The starting design is an antibody Fv that sits across a largely helical surface of its target, a YdhG-like domain-containing protein from Cytophagales. Everything said here about structure and binding comes from computed predictions, with no experimental measurement behind it.

Target sequence: MATNKTTETNQSVTDFINAVADETKRIDSFRIVELMQIQTGFEPKMWGASIVGFGSYHYKYDSGREGNAPLVGFSPRANALTLYLGTFERKDELLQKLGKHKIGKGCVYIKNLRDVDADVLKEMVTLSVKRSL

Starting design: VH: EVQLQESGPSLVKPSQTLSLTCSVTGDKSTYNARSWIRKFPGNKLEYMGYINLLGRANYHPSLKSRISITRDTSKNQYYLQLNSVTTEDTATYYCASGGFRVWGAGTTVTVSS VL: DIVLTQSPATLSVTPGDSVSLSCRASQSVGFLLHWYQQKSHESPRLLIKYFSELESGIPSRFSGSGSGTDFTLSINSVETEDFGMYFCQQSWGGPFTFGGGTKLEIK

Predicted complex (target, then binder):
């Protein structure tokens, strides 16, 4: 049975990003790695097949299911760069300052980095990690 | 306008601890990591490490056993401490910010008896 | 550590010449390769970020290209103010590293 649980893997982050066909998305993905690595202090790791994650925390649901998840991460997808940012105070304020984006279930979608304010994104990443520390 | 200024001794004796301060003005953002870089005689640059907003420091492995990078956010100051120096630590020391867009003027430290 | 090898070590040119400086990484750094200039008695100055993006205020005669492990800084029609040291730097892997530098000097 294929598991739906996303786990950290030994897959190369570089190989994954280099396989992204769209050049703008590929370049932006490397820039997000740099941004998230610096703001979090964690090395990038692959989580499942398509998520580049930073840091790790343990979770346990009321059902007894447990595992680990990255503190923050992103995934280059066909239509967007998906940012996995947590919930934190001031998130709505910062989203209003971020630039072009869409909100999804537990994530933020951006088309490319030139559409967003880099300093706002850095702040959002930092505050996301603080929620877990 | 962001400005960085290094300060500290210009001469340190072998086996002592080198302590430098980076003072930052014009940048109140707490979201920029602060870095220390040094330039050896002969123009070789070495990235020593950084400290980020979370207070998490990341060091060059060759220095890890004797380096400490710390901060005082209320003074907007960042500190480098390098223990057990030798003459091979003679260099110009720089602090930098904003993805290395802004560098301090540098301070030259000579390690000599 | 990711080693950045710059070549040539020294490049002697006459103002008006066009030049290319090479930076080769020991493993892929993707597009996270940056170029700095350092003139005598000055701090390093960022020229090119993310392999090819010109930093604000840098003359358009500077350009960057490459990807992965092989990167080039090009200067079209060198001016007298361009003489000095040039360094590449990668920000993919910790620790971040610099190349050994290329000295651009007047012939």
């Amino acid at each position: 049975m294929a598991t739906n649980k996303t786990t950290e893997t030994n897959q190369s982050v570089t190989d994954f990003i280099n396989a992204v066909a769209d050049e703008t998305k590929r370049i932006d993905s490397f820039r997000i790695v740099e941004l998230m690595q610096i703001q979090t202090g964690f090395e990038p790791k692959m989580w499942g097949a398509s998520i580049v994650g930073f840091g790790s925390y343990h979770y346990k649901y009321d059902s007894g299911r447990e595992g680990n998840a990255p503190l923050v991460g992103f995934s280059p997808r066909a239509n967007a760069l998906t940012l996995y940012l947590g919930t934190f105070e001031r998130k709505d304020e910062l989203l209003q300052k971020l630039g072009k984006h869409k909100i999804g279930k537990g994530c933020v979608y951006i088309k490319n980095l030139r559409d967003v304010d880099a300093d706002v994104l850095k702040e959002m990443v930092t505050l996301s990690v603080k929620r877990s520390l | 306008e962001v400005q960085l200024q290094e300060s500290g001794p210009s001469l340190v004796k072998p086996s002592q601890t080198l302590s430098l301060t980076c003072s930052v003005t014009g940048d109140k953002s707490t979201y920029n990591a602060r870095s220390w870089i040094r330039k050896f005689p002969g123009n070789k640059l070495e990235y020593m490490g950084y400290i980020n907003l979370l207070g998490r420091a990341n060091y060059h492995p060759s220095l890890k056993s004797r380096i400490s990078i710390t901060r005082d956010t209320s003074k907007n100051q960042y500190y480098l401490q390098l223990n057990s120096v030798t003459t091979e630590d003679t260099a110009t020391y720089y602090c930098a910010s904003g993805g290395f867009r802004v560098w301090g003027a540098g301070t030259t430290v000579t390690v000599s008896s | 550590d990711i080693v950045l090898t710059q070549s040539p070590a020294t490049l002697s040119v006459t103002p008006g010449d066009s030049v290319s400086l090479s930076c080769r990484a020991s493993q892929s750094v993707g597009f996270l390769l940056h170029w700095y200039q350092q003139k005598s008695h000055e701090s390093p100055r960022l020229l090119i970020k993310y392999f090819s993006e010109l930093e604000s205020g840098i003359p358009s005669r500077f350009s960057g290209s490459g990807s992965g492990t092989d990167f080039t800084l090009s200067i079209n029609s060198v001016e007298t103010e361009d003489f000095g040291m040039y360094f590449c730097q990668q920000s993919w892997g910790g620790p971040f590293t610099f190349g050994g530098g290329t000295k651009l000097e007047i012939k």

Residues are numbered sequentially along each chain, with no antibody numbering scheme, and binder residues are marked heavy or light.

The light chain covers the helix that carries target F30, R31 and E34. Light F31, L32 and W92 gather around target F30, and light E53 forms a salt bridge with target R31. Light H34, Y50 and S91 each hydrogen-bond to target E34. The heavy chain holds the end of that helix, where heavy N52 bonds to the backbone of target I38 and Q39 and heavy R56 rests on target F42. Heavy Y31, L53 and L54 reach a second helix around target T126. This design is the first reference, and each round is compared with the best design up to that point.

The first round makes the replacement light S91G, in CDR-L3, and the modelled interaction gets much weaker. Serine lies against target E34 and hydrogen-bonds to it, whereas the glycine variant has no reliable placement on the target. Glycine removes the hydroxyl and also loosens the backbone, and this round alone cannot separate the two effects.

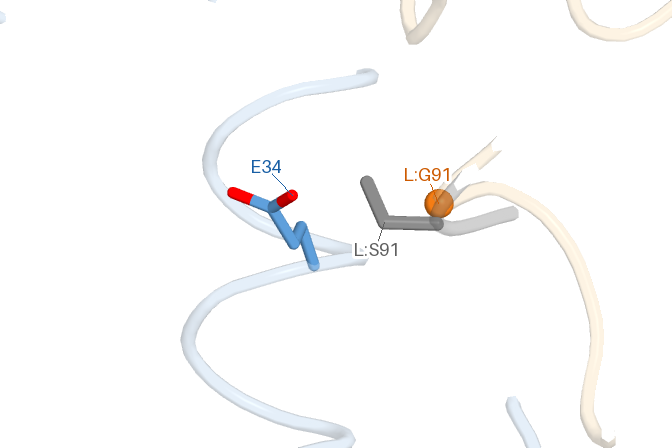
Light S91G beside target E34, with the variant laid onto the reference pose, the old side chain in gray, the new one in orange and target residues in blue. Only one of the repeated predictions is pictured each time, with dashes for its possible hydrogen bonds; the text counts only contacts that most of the models share.

Light F96Y, in the same loop, is predicted to strengthen binding. Phenylalanine sits against target I38, while tyrosine only grazes it. Elsewhere, light W92 gains a hydrogen bond to target T14, and light H34 loses its bond to target E34. These contacts do not clearly explain the gain, although a small shift in how the light chain settles may contribute. The variant becomes the reference.

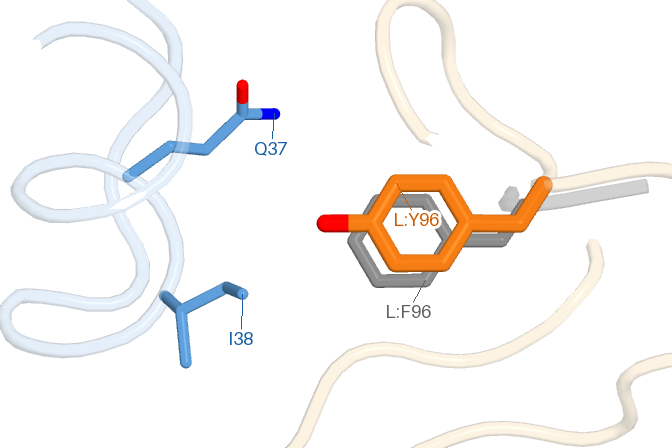
Light F96Y with target Q37 and I38.

Heavy R56S, in CDR-H2, is strongly disfavored by the calculation. In the reference, the arginine lies along target F42 and hydrogen-bonds to the backbone of target T40. With serine, the complex has no dependable pose. Arginine offers both a long surface for an aromatic ring to rest on and a hydrogen-bond donor at its tip, and serine is probably too short to do either job.

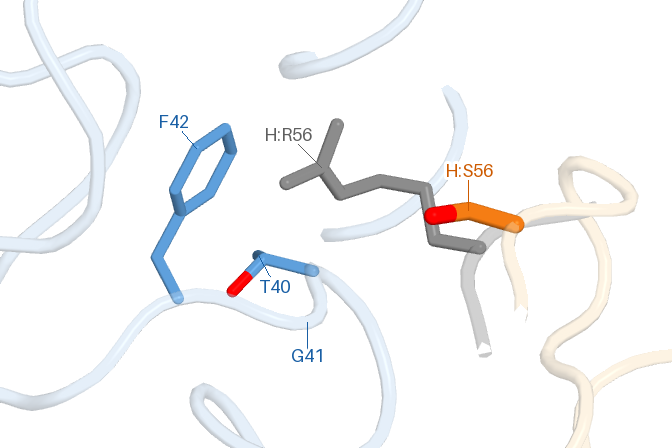
Heavy R56S with target T40, G41 and F42.

With light L32M, in CDR-L1, the design is expected to be a much weaker binder. Leucine nestles among target F30, R31 and E34, and the methionine variant cannot be placed with confidence. Both residues are hydrophobic, so shape is the likelier issue: a compact, branched side chain may suit this space better than a longer, flexible one.

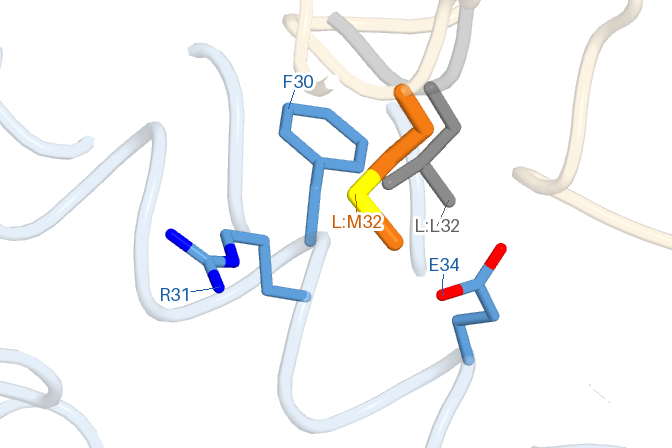
Light L32M, laid onto the reference pose, with target F30, R31 and E34.

The next round tries light Y50L, in CDR-L2, and predicted binding weakens sharply. The tyrosine lies across target R31 and E34 and hydrogen-bonds to the glutamate. Leucine has neither the flat ring nor the hydroxyl, so either loss could explain why no convincing complex emerges.

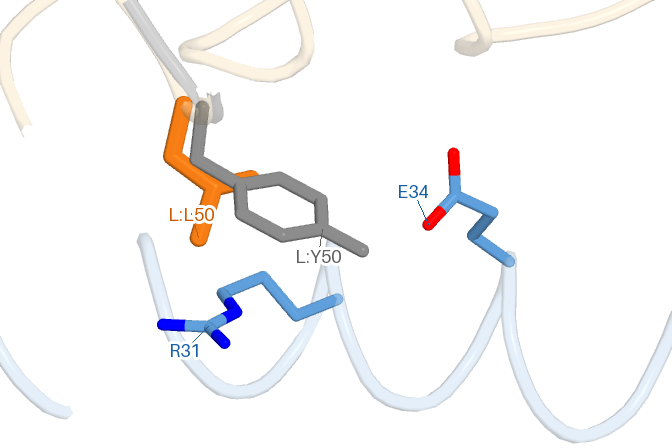
Light Y50L, laid onto the reference pose, with target R31 and E34.

Heavy R56D and light W92P come together, and the calculation strongly disfavors the pair. The arginine's contacts with target T40 and F42 are again at stake, along with those of the tryptophan, which covers target T14, F30 and V33 and hydrogen-bonds to T14. The variant has no trustworthy pose. Aspartate is short, like the serine tried earlier, and reverses the charge, while proline removes a broad aromatic surface and constrains the loop. Either replacement could be enough, so the cost of losing the tryptophan alone is unknown.

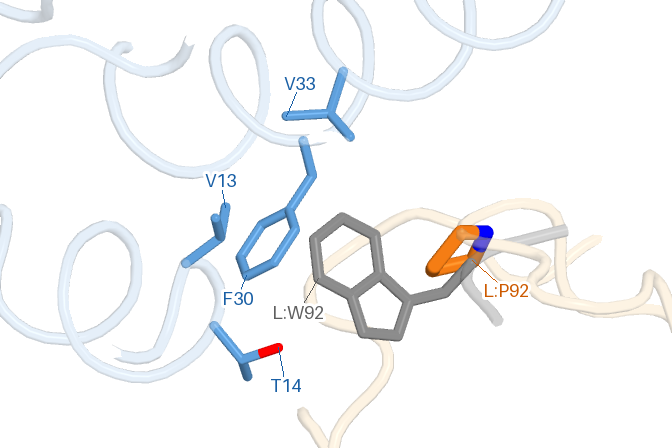
Light W92P, laid onto the reference pose, with target V13, T14, F30 and V33.

Heavy S29T, in CDR-H1, makes the modelled interaction far weaker. Neither serine nor threonine keeps a steady contact with the target in this comparison, and the losses appear at neighboring residues. Heavy Y31 comes off target T126, and heavy N32 loses a hydrogen bond to target K122. Threonine's extra methyl group, branching close to the backbone, may disturb the loop shape that presents those residues.

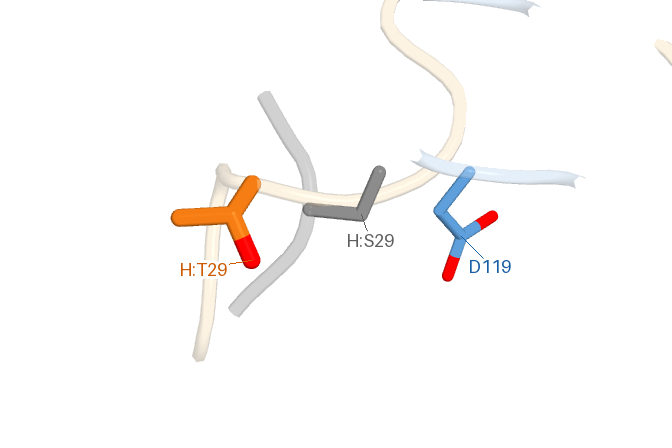
Heavy S29T with target D119.

Pairing heavy S29K with heavy Y50K is predicted to weaken binding greatly. The serine has no lasting target contact, but the tyrosine, in CDR-H2, rests on target I38 and hydrogen-bonds to the backbone of target Q37. With both lysines present, the Fv finds no settled position. A charge beside the hydrophobic isoleucine is a plausible problem, but heavy position 29 has already proved sensitive, so the loss cannot be assigned to one replacement.

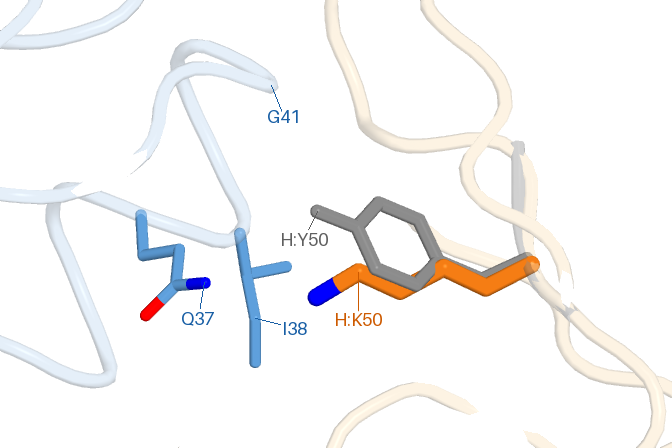
Heavy Y50K, laid onto the reference pose, with target Q37, I38 and G41.

Light Y50F is expected to give a far weaker binder. The phenylalanine ring still lies against target R31, but both the hydrogen bond and the packing with target E34 disappear. Because only the hydroxyl is removed, this round also helps interpret the leucine result. Both variants lack a donor for the glutamate, and keeping the aromatic ring does not make up for it.

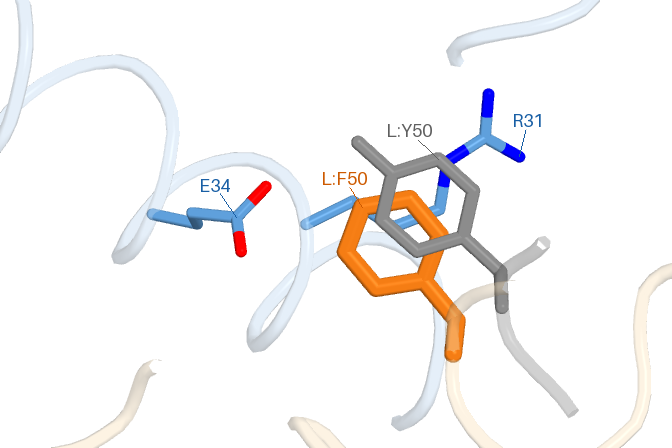
Light Y50F with target R31 and E34.

For heavy L54F, in CDR-H2, the modelled interaction weakens markedly. Leucine fits against target T126, V129 and K130 on the second helix, whereas the phenylalanine variant yields no reliable binding geometry. The larger, rigid ring may be unable to sit in the same space without pushing the loop away.

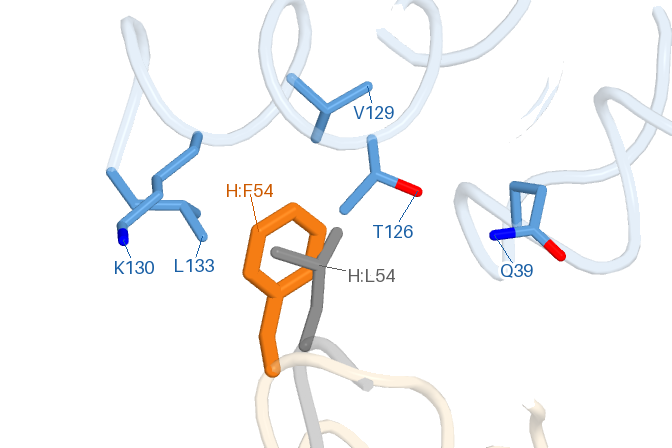
Heavy L54F with target Q39, T126, V129, K130 and L133.

Light S91A is heavily disfavored by the calculation. The serine is the hydrogen-bond partner of target E34 seen earlier, and alanine, like glycine, leaves the pose uncertain. Alanine is close to serine in size and lacks glycine's backbone freedom, so the missing hydroxyl is the simplest explanation for both results.

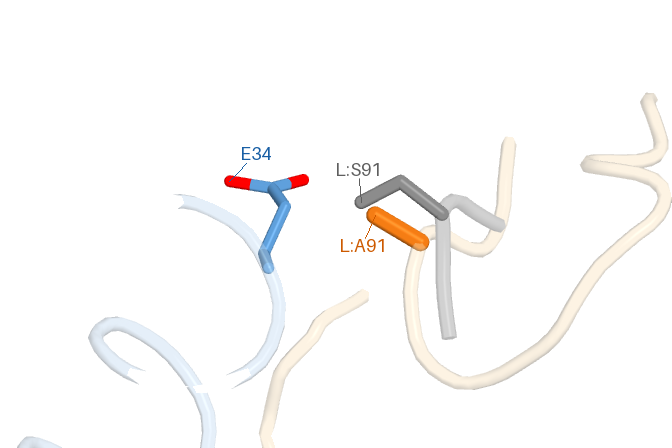
Light S91A, laid onto the reference pose, with target E34.

The following round combines heavy G99Y, in CDR-H3, with light G94R, in CDR-L3, and the modelled interaction gets stronger. Neither glycine has a steady target contact. The new tyrosine reaches target E34, L35, I38 and K122, bridging the two helices, and hydrogen-bonds to target Q39 and the backbone of L35. The new arginine lies along target Q37 and forms a salt bridge with target E43. Light W92 loses its bond to target T14. Filling unused space with complementary side chains probably explains the gain, although neither replacement is tested alone. Both are carried into the new reference.

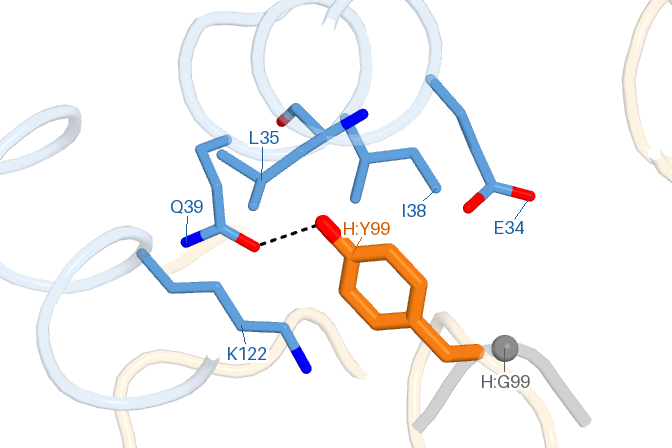
Heavy G99Y with target E34, L35, I38, Q39 and K122.

Light G30P, in CDR-L1, is favored by the calculation. Glycine only brushes target F30, while proline sets its nonpolar ring against the aromatic side chain and may also stiffen the loop in a useful shape. The gain comes even though light L32 loses contact with target F30 and E34 and light W92 moves off target T14. This variant takes over as the reference.

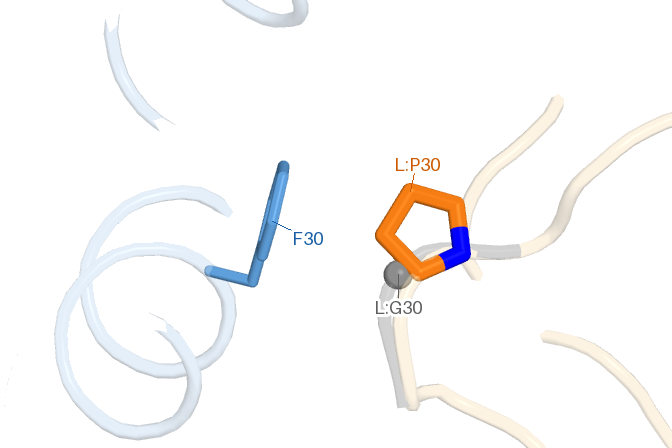
Light G30P with target F30.

Light L32Y is predicted to weaken binding substantially. The leucine now touches only target R31, whereas tyrosine reaches target F30 and E34 and hydrogen-bonds to the backbone of F30. However, light F51 loses its contact with target I27, and light W92 loses target V33. The larger side chain seems to make its contacts by displacing its neighbors. As with methionine, the result suggests that this site suits the compact shape of leucine.

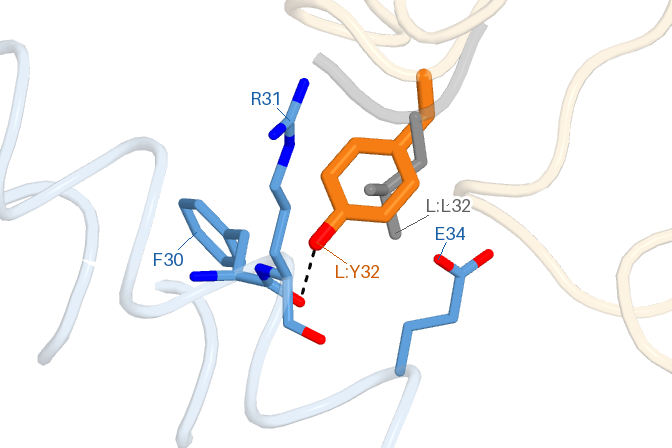
Light L32Y with target F30, R31 and E34.

The best design overall carries light F96Y, heavy G99Y, light G94R and light G30P. It is expected to be a much stronger binder than the starting design, and its interface is predicted with confidence.

Final design: VH: EVQLQESGPSLVKPSQTLSLTCSVTGDKSTYNARSWIRKFPGNKLEYMGYINLLGRANYHPSLKSRISITRDTSKNQYYLQLNSVTTEDTATYYCASGYFRVWGAGTTVTVSS VL: DIVLTQSPATLSVTPGDSVSLSCRASQSVPFLLHWYQQKSHESPRLLIKYFSELESGIPSRFSGSGSGTDFTLSINSVETEDFGMYFCQQSWGRPYTFGGGTKLEIK

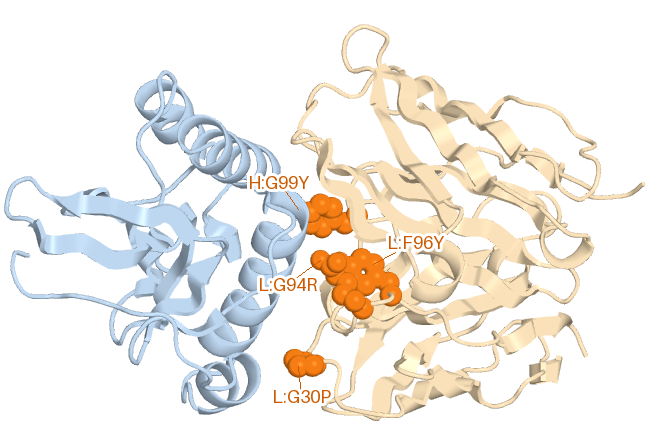
The whole final complex, with the target in pale blue, the binder in pale orange and the side chains that differ from the start as orange spheres.

On this target, the predictions favor hydroxyl donors for target E34 at both light Y50 and light S91, with nonpolar replacements strongly disfavored at each. Around target I27, F30, R31 and V33, they favor a closely fitted hydrophobic group made of light P30, F31, L32, F51 and W92, alongside the salt bridge from light E53 to target R31. On the heavy side, they favor the long R56 against target T40 and F42, and the aliphatic L54 against target T126, V129 and K130. Heavy Y50 and N52 hold the region of target I38 and Q39, though neither is tested alone.

Heavy Y99 and light R94 are favored as a pair. In the final model, the tyrosine spans target L35, I38, Q39 and K122, and the arginine keeps target Q37 but no longer shows its salt bridge. Tyrosine is also preferred at light 96, for reasons that remain unclear. The predictions argue against shortening heavy R56, enlarging light L32 or heavy L54, and even a small addition to heavy S29, which lies against target D119 in the final model and appears to support its loop.